Interviewer: The site includes the target's only tryptophan. The target is a DUF3630 family protein from Colwelliaceae, possibly one domain of it: MNQAILFNDDFQYIDAQSCWCFTGMLSGARITIYIQAPKRDITDALKFELEELIEDYLEDEEPDEDNIIRLTI

The binder is a nanobody, numbered sequentially along its chain, and starts as: EVQLLESGGGLVQAGDSLRLSCAASGRTRSIVAMGWFRQAPGKEREFVAAITVIFGTLYYADSVKGRFTISRDNAKNTVYLQMNSLKPEDTAIYYCAAKTPYNNGDPRRPEDLDYWGQGTQVTVSS

The two are predicted to dock like this:
């Protein structure tokens, strides 16, 4: 059963790893998200797209045992 | 699940153009990349072109750069392959394929694609 994740609006791009990193709260746990993807200027539209991707992912999947989600897009 | 349906294949002369279409249906929100692969008789399936959904990154095989263009219709979950200046060596079955985020591979590698269409035949005569 899915529950809504509440994102913390803490998006950043980690150049060394070529990934986006941000967090959210799911069922009282902090979830850390890494998305391997190209760097872009951070905009509200990009944030919305990445958040929707994670919401769709969580409909069928769970974070790992360390509360991490890792995706490549 | 996701279903992919190709169309637009056929028999043409060298130098002609064709446009392939691939319509995705089902749980299409899970698609993060779509692309085209082809297989000629007696050969392994090879990468042709791919496009990523959120970032719009384009990939082309060296053999088709400058002749083929991949594009995506944002509203229709449909990807197109415009094939110009066709050569006999482009003759193959062309397959549409899609990648989901559950597979963290490269959309240019066939083993990293999650869904495949049935294929459409393209035949280019001399």
């Amino acid at each position: 059963m899915n529950q809504a994740i509440l994102f913390n609006d803490d998006f950043q791009y980690i150049d060394a790893q070529s990934c986006w990193c941000f967090t959210g709260m799911l069922s009282g746990a902090r979830i850390t998200i890494y998305i391997q993807a190209p760097k872009r200027d951070i905009t509200d539209a990009l944030k919305f797209e990445l958040e929707e991707l994670i919401e769709d992912y969580l409909e069928d999947e769970e974070p790992d045992e360390d509360n991490i989600i890792r995706l490549t897009i | 699940e996701v279903q992919l349906l190709e169309s637009g294949g056929g028999l043409v002369q060298a130098g002609d153009s064709l446009r392939l279409s691939c319509a995705a249906s089902g749980r299409t929100r899970s698609i993060v990349a779509m692309g085209w692969f082809r297989q000629a008789p007696g050969k392994e399936r090879e990468f042709v072109a791919a496009i990523t959904v959120i970032f719009g990154t384009l990939y082309y095989a060296d053999s088709v750069k400058g002749r083929f263009t991949i594009s995506r219709d944002n509203a229709k979950n449909t990807v197109y392959l415009q094939m110009n200046s066709l050569k006999p060596e482009d003759t193959a079955i062309y397959y549409c394929a899609a990648k989901t985020p559950y597979n963290n591979g490269d959309p240019r590698r066939p083993e990293d694609l999650d869904y495949w269409g049935q294929g459409t035949q393209v035949t280019v005569s001399s």

How do they meet?

Designer: The target's Trp20 belongs to a largely hydrophobic patch that meets the binder's CDR2. CDR1 faces acidic residues on a target helix, and CDR3 lies along the target's C-terminal strand. Structures and outcomes alike are computed, with each effect resting on a prediction for the interface and not on a measurement.

Interviewer: The first round changes the binder's Tyr102 to Arg, in CDR3. What happens?

Designer: Predicted binding is stronger, and the substitution stays. Tyrosine packs against the target's Tyr57 and Glu61, whereas arginine only grazes them. Packing cannot explain the gain, but a positive charge may suit this acidic neighborhood.

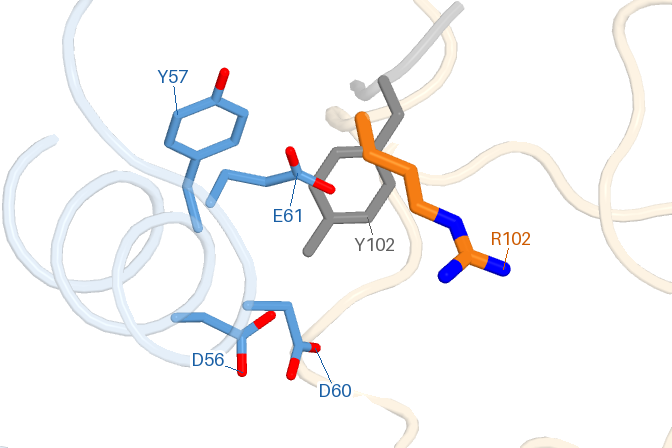
Tyr102 to Arg near the target's Asp56, Tyr57, Asp60 and Glu61, with the old side chain gray, the new one orange and target residues blue. Throughout, dashed lines are the polar contacts of just the one model drawn; a bond that most other predictions lack is treated as absent in the text.

Interviewer: What about Arg27 to Tyr, Val32 to Ile, Phe55 to Glu and Pro101 to Phe together?

Designer: That ranks far worse, with no reliable pose. The binder gives up Arg27's salt bridges to the target's Glu59 and Asp60, and puts a charge where Phe55 meets hydrophobic residues. Either could hurt, but the four substitutions cannot be separated here.

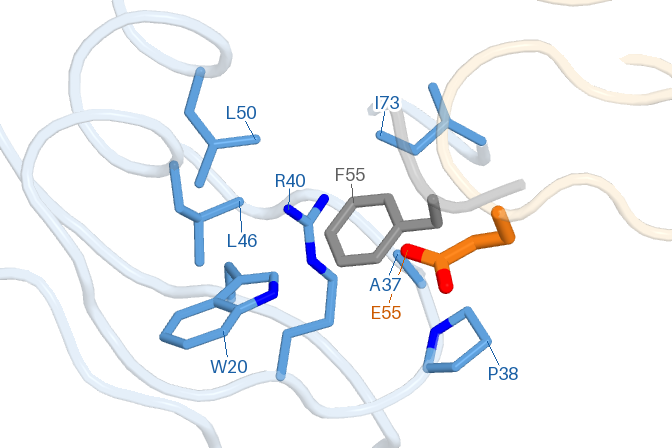
Phe55 to Glu near the target's Trp20, Pro38, Leu46 and Ile73.

Interviewer: And Phe55 to Ile alone, in CDR2?

Designer: It is expected to be a much weaker binder, and its placement is uncertain. The phenylalanine ring rests against the target's Trp20, Ala37, Pro38, Arg40, Leu46 and Ile73. Isoleucine is also hydrophobic, so the ring's reach and flat shape probably matter.

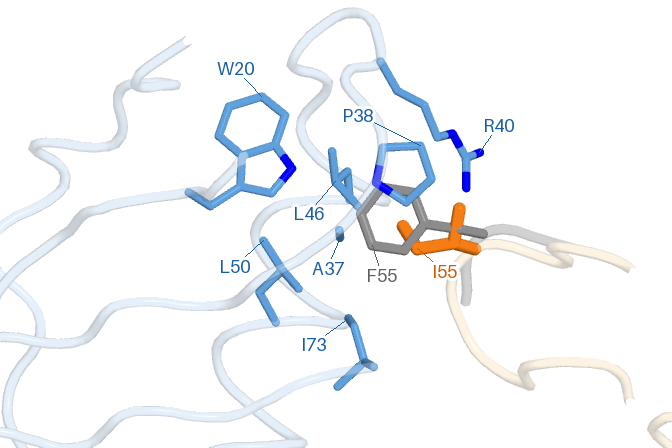
Phe55 to Ile beside the target's Trp20, Ala37, Arg40 and Leu46.

Interviewer: How do Val53 to Phe, Pro101 to Val, Arg102 to Tyr and Asp106 to Asn fare?

Designer: They rank about the same as the best design so far and are not kept. Val101 touches the target's Leu53, Tyr57 and Leu71, as proline does. Tyr102 adds packing and hydrogen bonds around the target's Asp56 and Asp60, while binder positions 53 and 106 make no lasting contact before or after. The extra contacts bring no net gain.

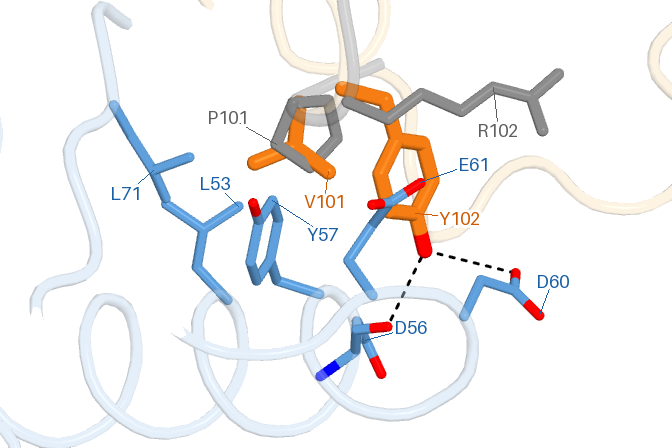
Pro101 to Val and Arg102 to Tyr near the target's Leu53, Tyr57, Asp60 and Leu71.

Interviewer: What does Arg29 to Asn do in CDR1?

Designer: It is expected to reduce affinity sharply, and no dependable pose emerges. Arg29 only brushes the target's Asp56 and Glu59, so direct contacts explain little. Its charge may help at a distance, or it may support the loop's shape.

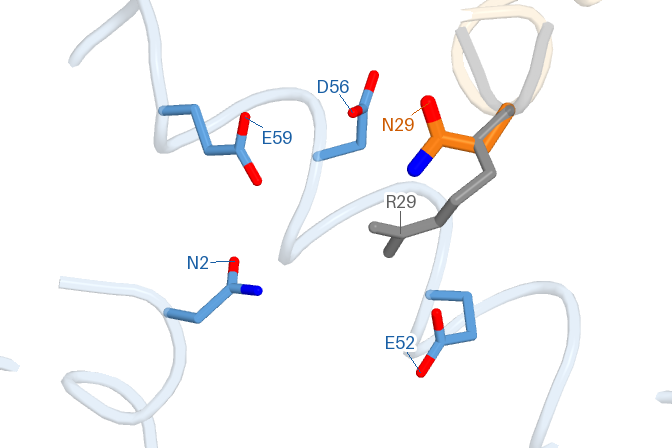
Arg29 to Asn, laid onto the earlier pose, near the target's Asp56 and Glu59.

Interviewer: And Ile54 to Asp, in CDR2?

Designer: Predicted binding is far weaker, without a trustworthy pose. Isoleucine lies against the target's Glu49, Leu53 and Ile73. Aspartate offers less hydrophobic surface and would probably be repelled by Glu49.

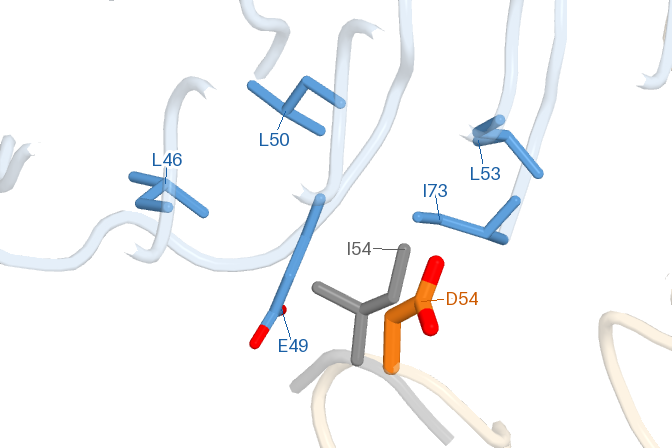
Ile54 to Asp near the target's Glu49, Leu50, Leu53 and Ile73.

Interviewer: What follows from Arg27 to Thr, in CDR1?

Designer: This ranks better and becomes the best design so far. Threonine loses the salt bridges to the target's Glu59 and Asp60 and has no stable contact of its own. The pose shifts, however: the binder's Thr52 and Phe55 gain hydrogen bonds to the backbone of the target's Ile73, while some packing elsewhere goes. The gain may come from that new seating.

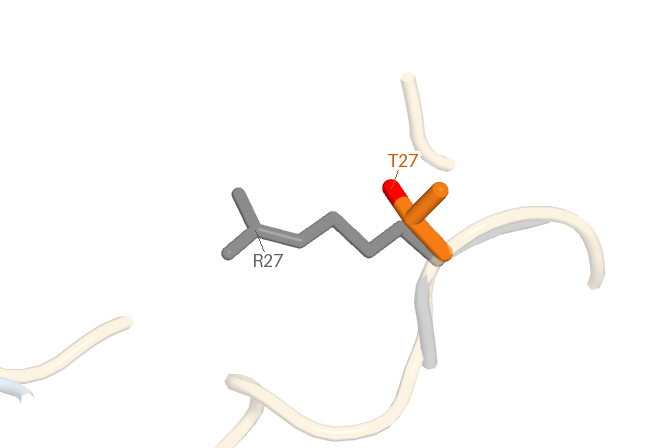
Arg27 to Thr, with the old binder laid onto the new pose and no target residue near enough to draw.

Interviewer: How about Asn104 to Arg, in CDR3?

Designer: It ranks far worse, and the binder cannot be placed with confidence. Asn104 forms a backbone-to-backbone hydrogen bond with the target's Arg70. Arginine could make that bond too, so I suspect its bulk, or its charge beside Arg70.

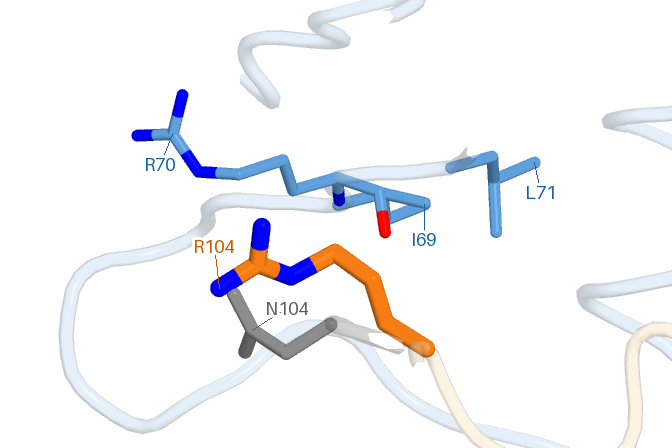
Asn104 to Arg, laid onto the earlier pose, beside the target's Ile69, Arg70 and Leu71.

Interviewer: What about combining Thr27 to Arg, Arg29 to Lys, Ala33 to Ser and Lys99 to Arg?

Designer: The set is expected to enhance affinity, and all four carry forward. Arg27 now forms salt bridges with the target's Asp56, Glu59 and Asp60, plus a hydrogen bond to Asp56's backbone. Arg99 keeps lysine's hydrogen bond to the backbone of the target's Thr72, Lys29 skims Asp56, and Ser33 makes no regular contact. The binder's Thr52 loses its hold on Ile73. The salt bridges look helpful, but no single substitution can take the credit.

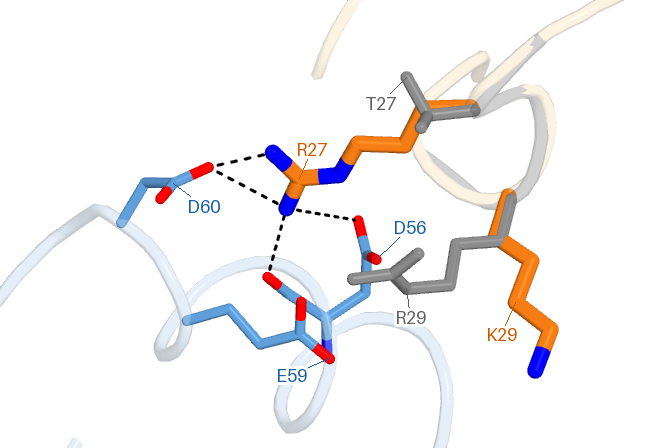
Thr27 to Arg and Arg29 to Lys near the target's Asp56, Glu59 and Asp60, with the old binder laid onto the new pose.

Interviewer: And Pro101 to Val by itself, in CDR3?

Designer: Predicted binding is essentially unchanged, so proline stays. Valine keeps the packing on the target's Leu53 and Leu71 and adds Tyr57. The binder's Arg102 gains a salt bridge to Asp60, but it and Asn104 lose hydrogen bonds to the target's Thr72. Either compact nonpolar residue seems to fit.

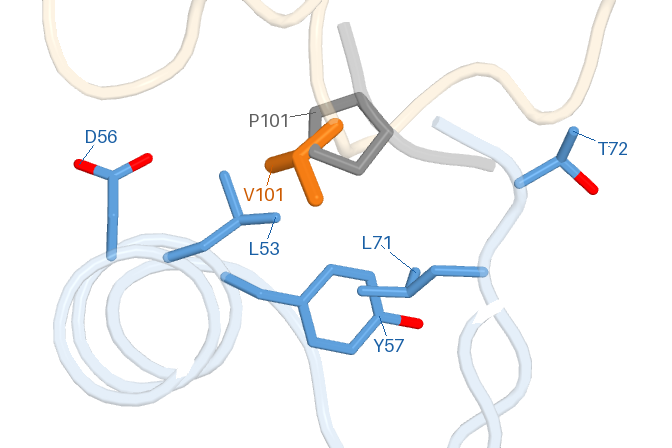
Pro101 to Val among the target's Leu53, Tyr57, Leu71 and Thr72.

Interviewer: What comes of Ile54 to Arg?

Designer: A much weaker binder is expected. Arginine makes a salt bridge with the target's Glu49 but loses isoleucine's contact with Leu50. The pose moves, and the binder's Arg27 lets go of Asp56 and Asp60. A long, charged side chain apparently fits poorly here, even with a partner.

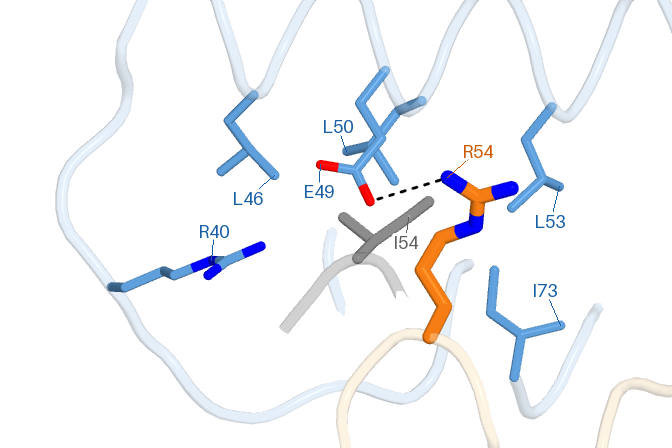
Ile54 to Arg near the target's Glu49, Leu50, Leu53 and Ile73.

Interviewer: Take Arg27 to Tyr, Phe55 to Gly, Arg99 to Phe and Asn103 to Ser.

Designer: Together they rank far worse and yield no convincing pose. They remove the side chains that reach the target's acidic cluster, Trp20 patch and Thr72 backbone, and shorten the one resting on Arg70. Losing the Phe55 ring is a plausible cause, though it is not isolated.

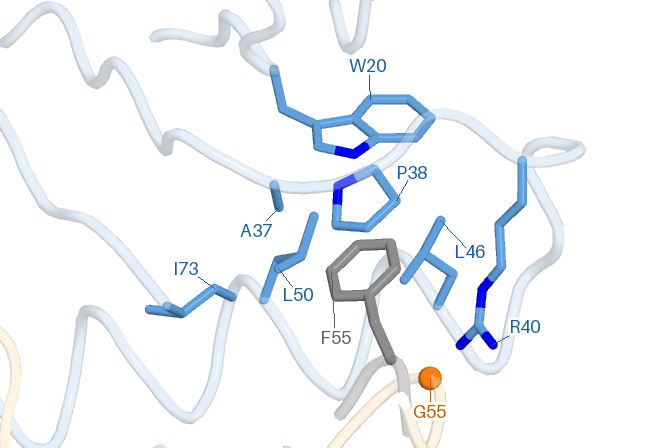
Phe55 to Gly, laid onto the earlier pose, near the target's Trp20, Pro38, Leu46 and Ile73.

Interviewer: What if only Arg102 goes back to Tyr?

Designer: Predicted binding is weaker. Tyrosine packs against the target's Tyr57, Asp60 and Glu61 and hydrogen bonds to Asp60, but the backbones of binder residues 102 and 104 lose their bonds to the target's Thr72. Both direct comparisons favor arginine, perhaps for its charge.

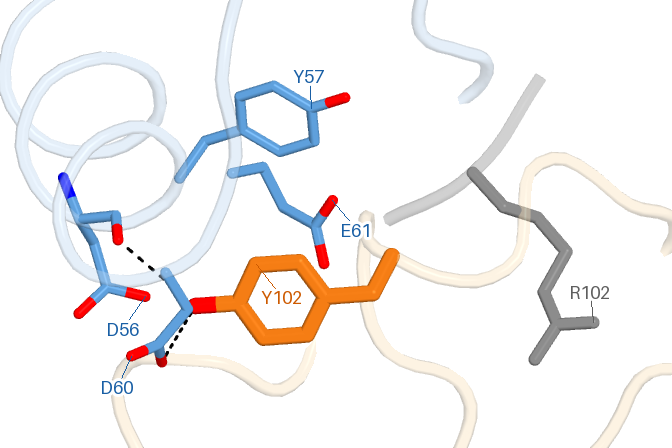
Arg102 to Tyr near the target's Tyr57, Asp60 and Glu61, with the old binder laid onto the new pose.

Interviewer: And Ile54 to His?

Designer: That is expected to reduce affinity. Histidine hydrogen bonds to the target's Glu49, reaches Arg40 through its backbone and still touches Leu50 and Ile73, but no longer Leu53. Polar bonds seem a poor trade for isoleucine's hydrophobic fit.

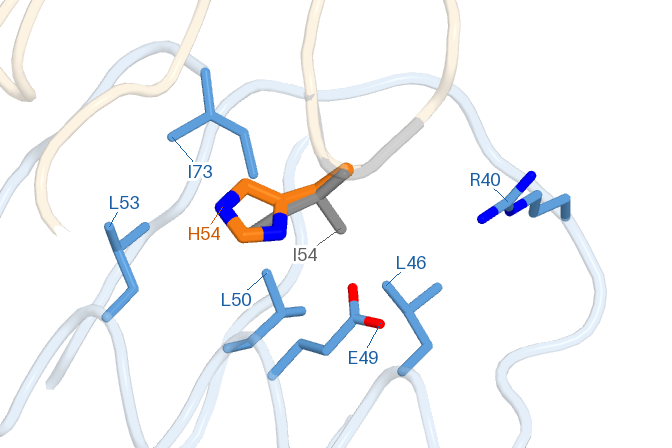
Ile54 to His near the target's Arg40, Glu49, Leu50 and Leu53.

Interviewer: How do Lys29 to Leu, Phe55 to Leu, Asn103 to Arg and Asn104 to Tyr come out?

Designer: Predicted binding is much weaker. Leu55 retains only the target's Pro38 and Arg40 from the ring's contacts. Arg103 brings a like charge close to the target's Arg70, though its backbone bonds to Thr72, and Tyr104 loses asparagine's bond to Thr72. Leu29, like lysine, hardly reaches Asp56. Several of these changes could contribute.

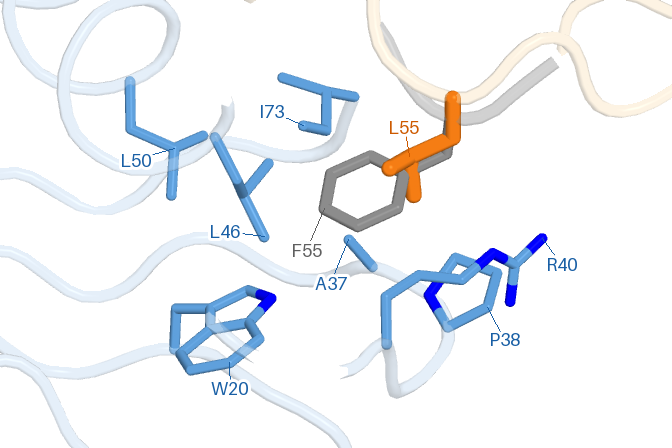
Phe55 to Leu near the target's Trp20, Pro38, Arg40 and Leu46.

Interviewer: What about Arg27 to Asn?

Designer: It ranks far worse. Asparagine makes no sustained contact, giving up the salt bridges to the target's Asp56, Glu59 and Asp60. Threonine also lacks salt bridges, yet helps in an earlier sequence where the pose shifts. The value of Arg27 therefore seems to depend on the surrounding sequence and pose.

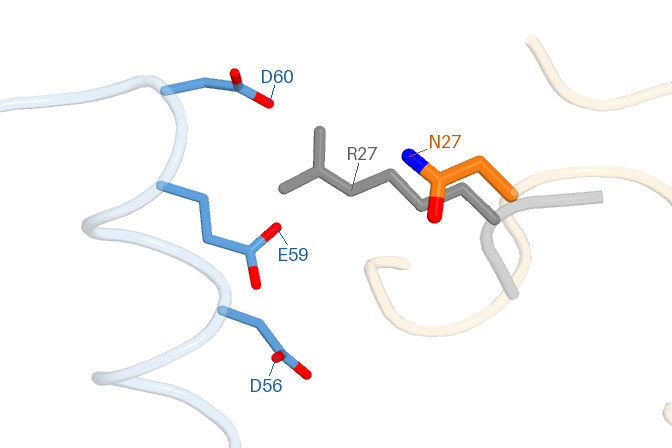
Arg27 to Asn facing the target's Asp56, Glu59 and Asp60.

Interviewer: And Ile54 to Met, Arg99 to Ser, Pro101 to Leu and Asn104 to Thr?

Designer: These are expected to reduce affinity greatly, and the pose is unresolved. Two of the original residues pack against the target's Leu53, and the other two hydrogen bond to its Thr72. Disturbing both regions may be too much, but individual effects are unknown.

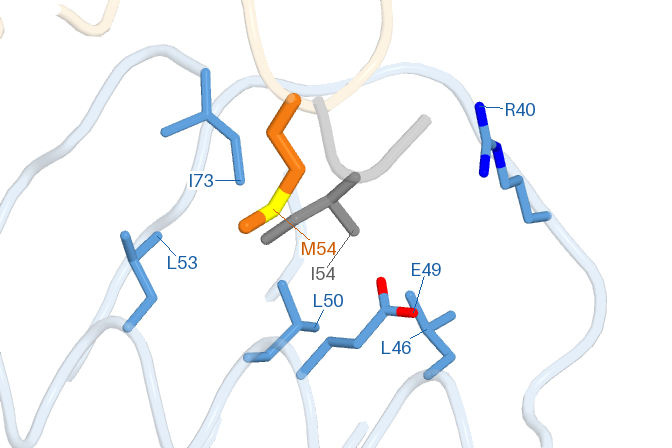
Ile54 to Met near the target's Glu49, Leu50, Leu53 and Ile73.

Interviewer: What does Val32 to Ile do in CDR1?

Designer: Predicted binding is far weaker. Valine sits against the target's Ile73, while isoleucine makes only glancing contact with Leu53, Thr72 and Ile73. The binder's Arg27 also loses Asp56 and Asp60. One added carbon may be enough to displace the loop.

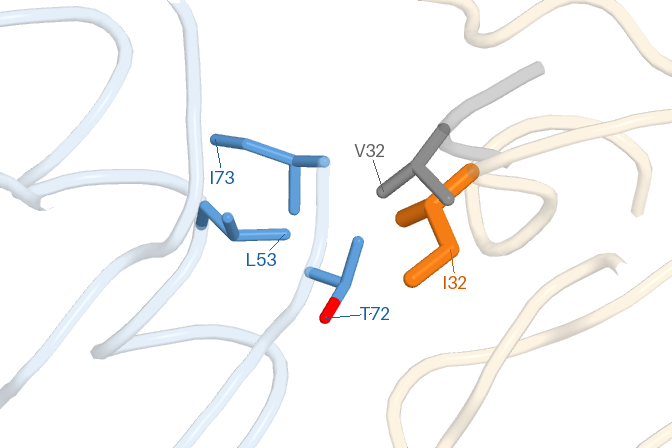
Val32 to Ile beside the target's Leu53, Thr72 and Ile73.

Interviewer: Which design comes out on top overall?

Designer: The one that differs from the start by Arg29 to Lys, Ala33 to Ser, Lys99 to Arg and Tyr102 to Arg. It ranks far better than the start and has a confident predicted interface. Its sequence is: EVQLLESGGGLVQAGDSLRLSCAASGRTKSIVSMGWFRQAPGKEREFVAAITVIFGTLYYADSVKGRFTISRDNAKNTVYLQMNSLKPEDTAIYYCAARTPRNNGDPRRPEDLDYWGQGTQVTVSS

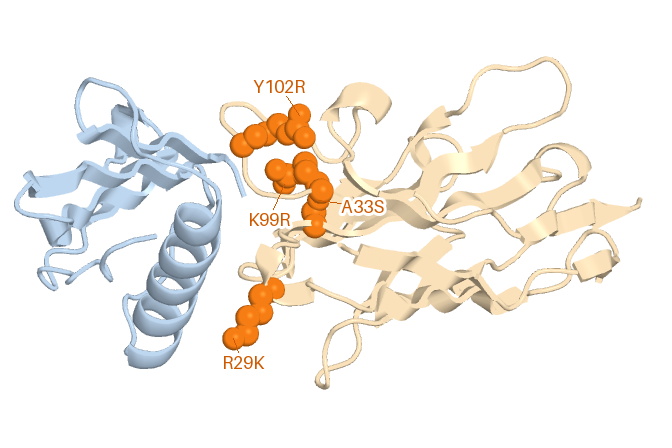
The whole final complex, with the target pale blue, the binder pale orange and side chains that differ from the start as orange spheres.

Interviewer: So what does this target want from a binder?

Designer: The predictions favor a closely fitted hydrophobic center: the binder's Phe55 ring on the Trp20 patch, Ile54 against the target's Leu50, Leu53 and Ile73, and a small Val32 beside Ile73. Proline or valine suits binder position 101.

Toward the acidic helix, they favor positive charge, with Arg27 bridging the target's Asp56, Glu59 and Asp60 in this pose, lysine or arginine at 29, and arginine at 102. Along the terminal strand, they favor hydrogen bonds from the binder's Arg99, Arg102 and Asn104 to the target's Thr72.

They argue against losing the ring at binder position 55, charged or polar residues at 54, a larger residue at 32, asparagine at 27 or 29, and arginine at 104 beside the target's Arg70.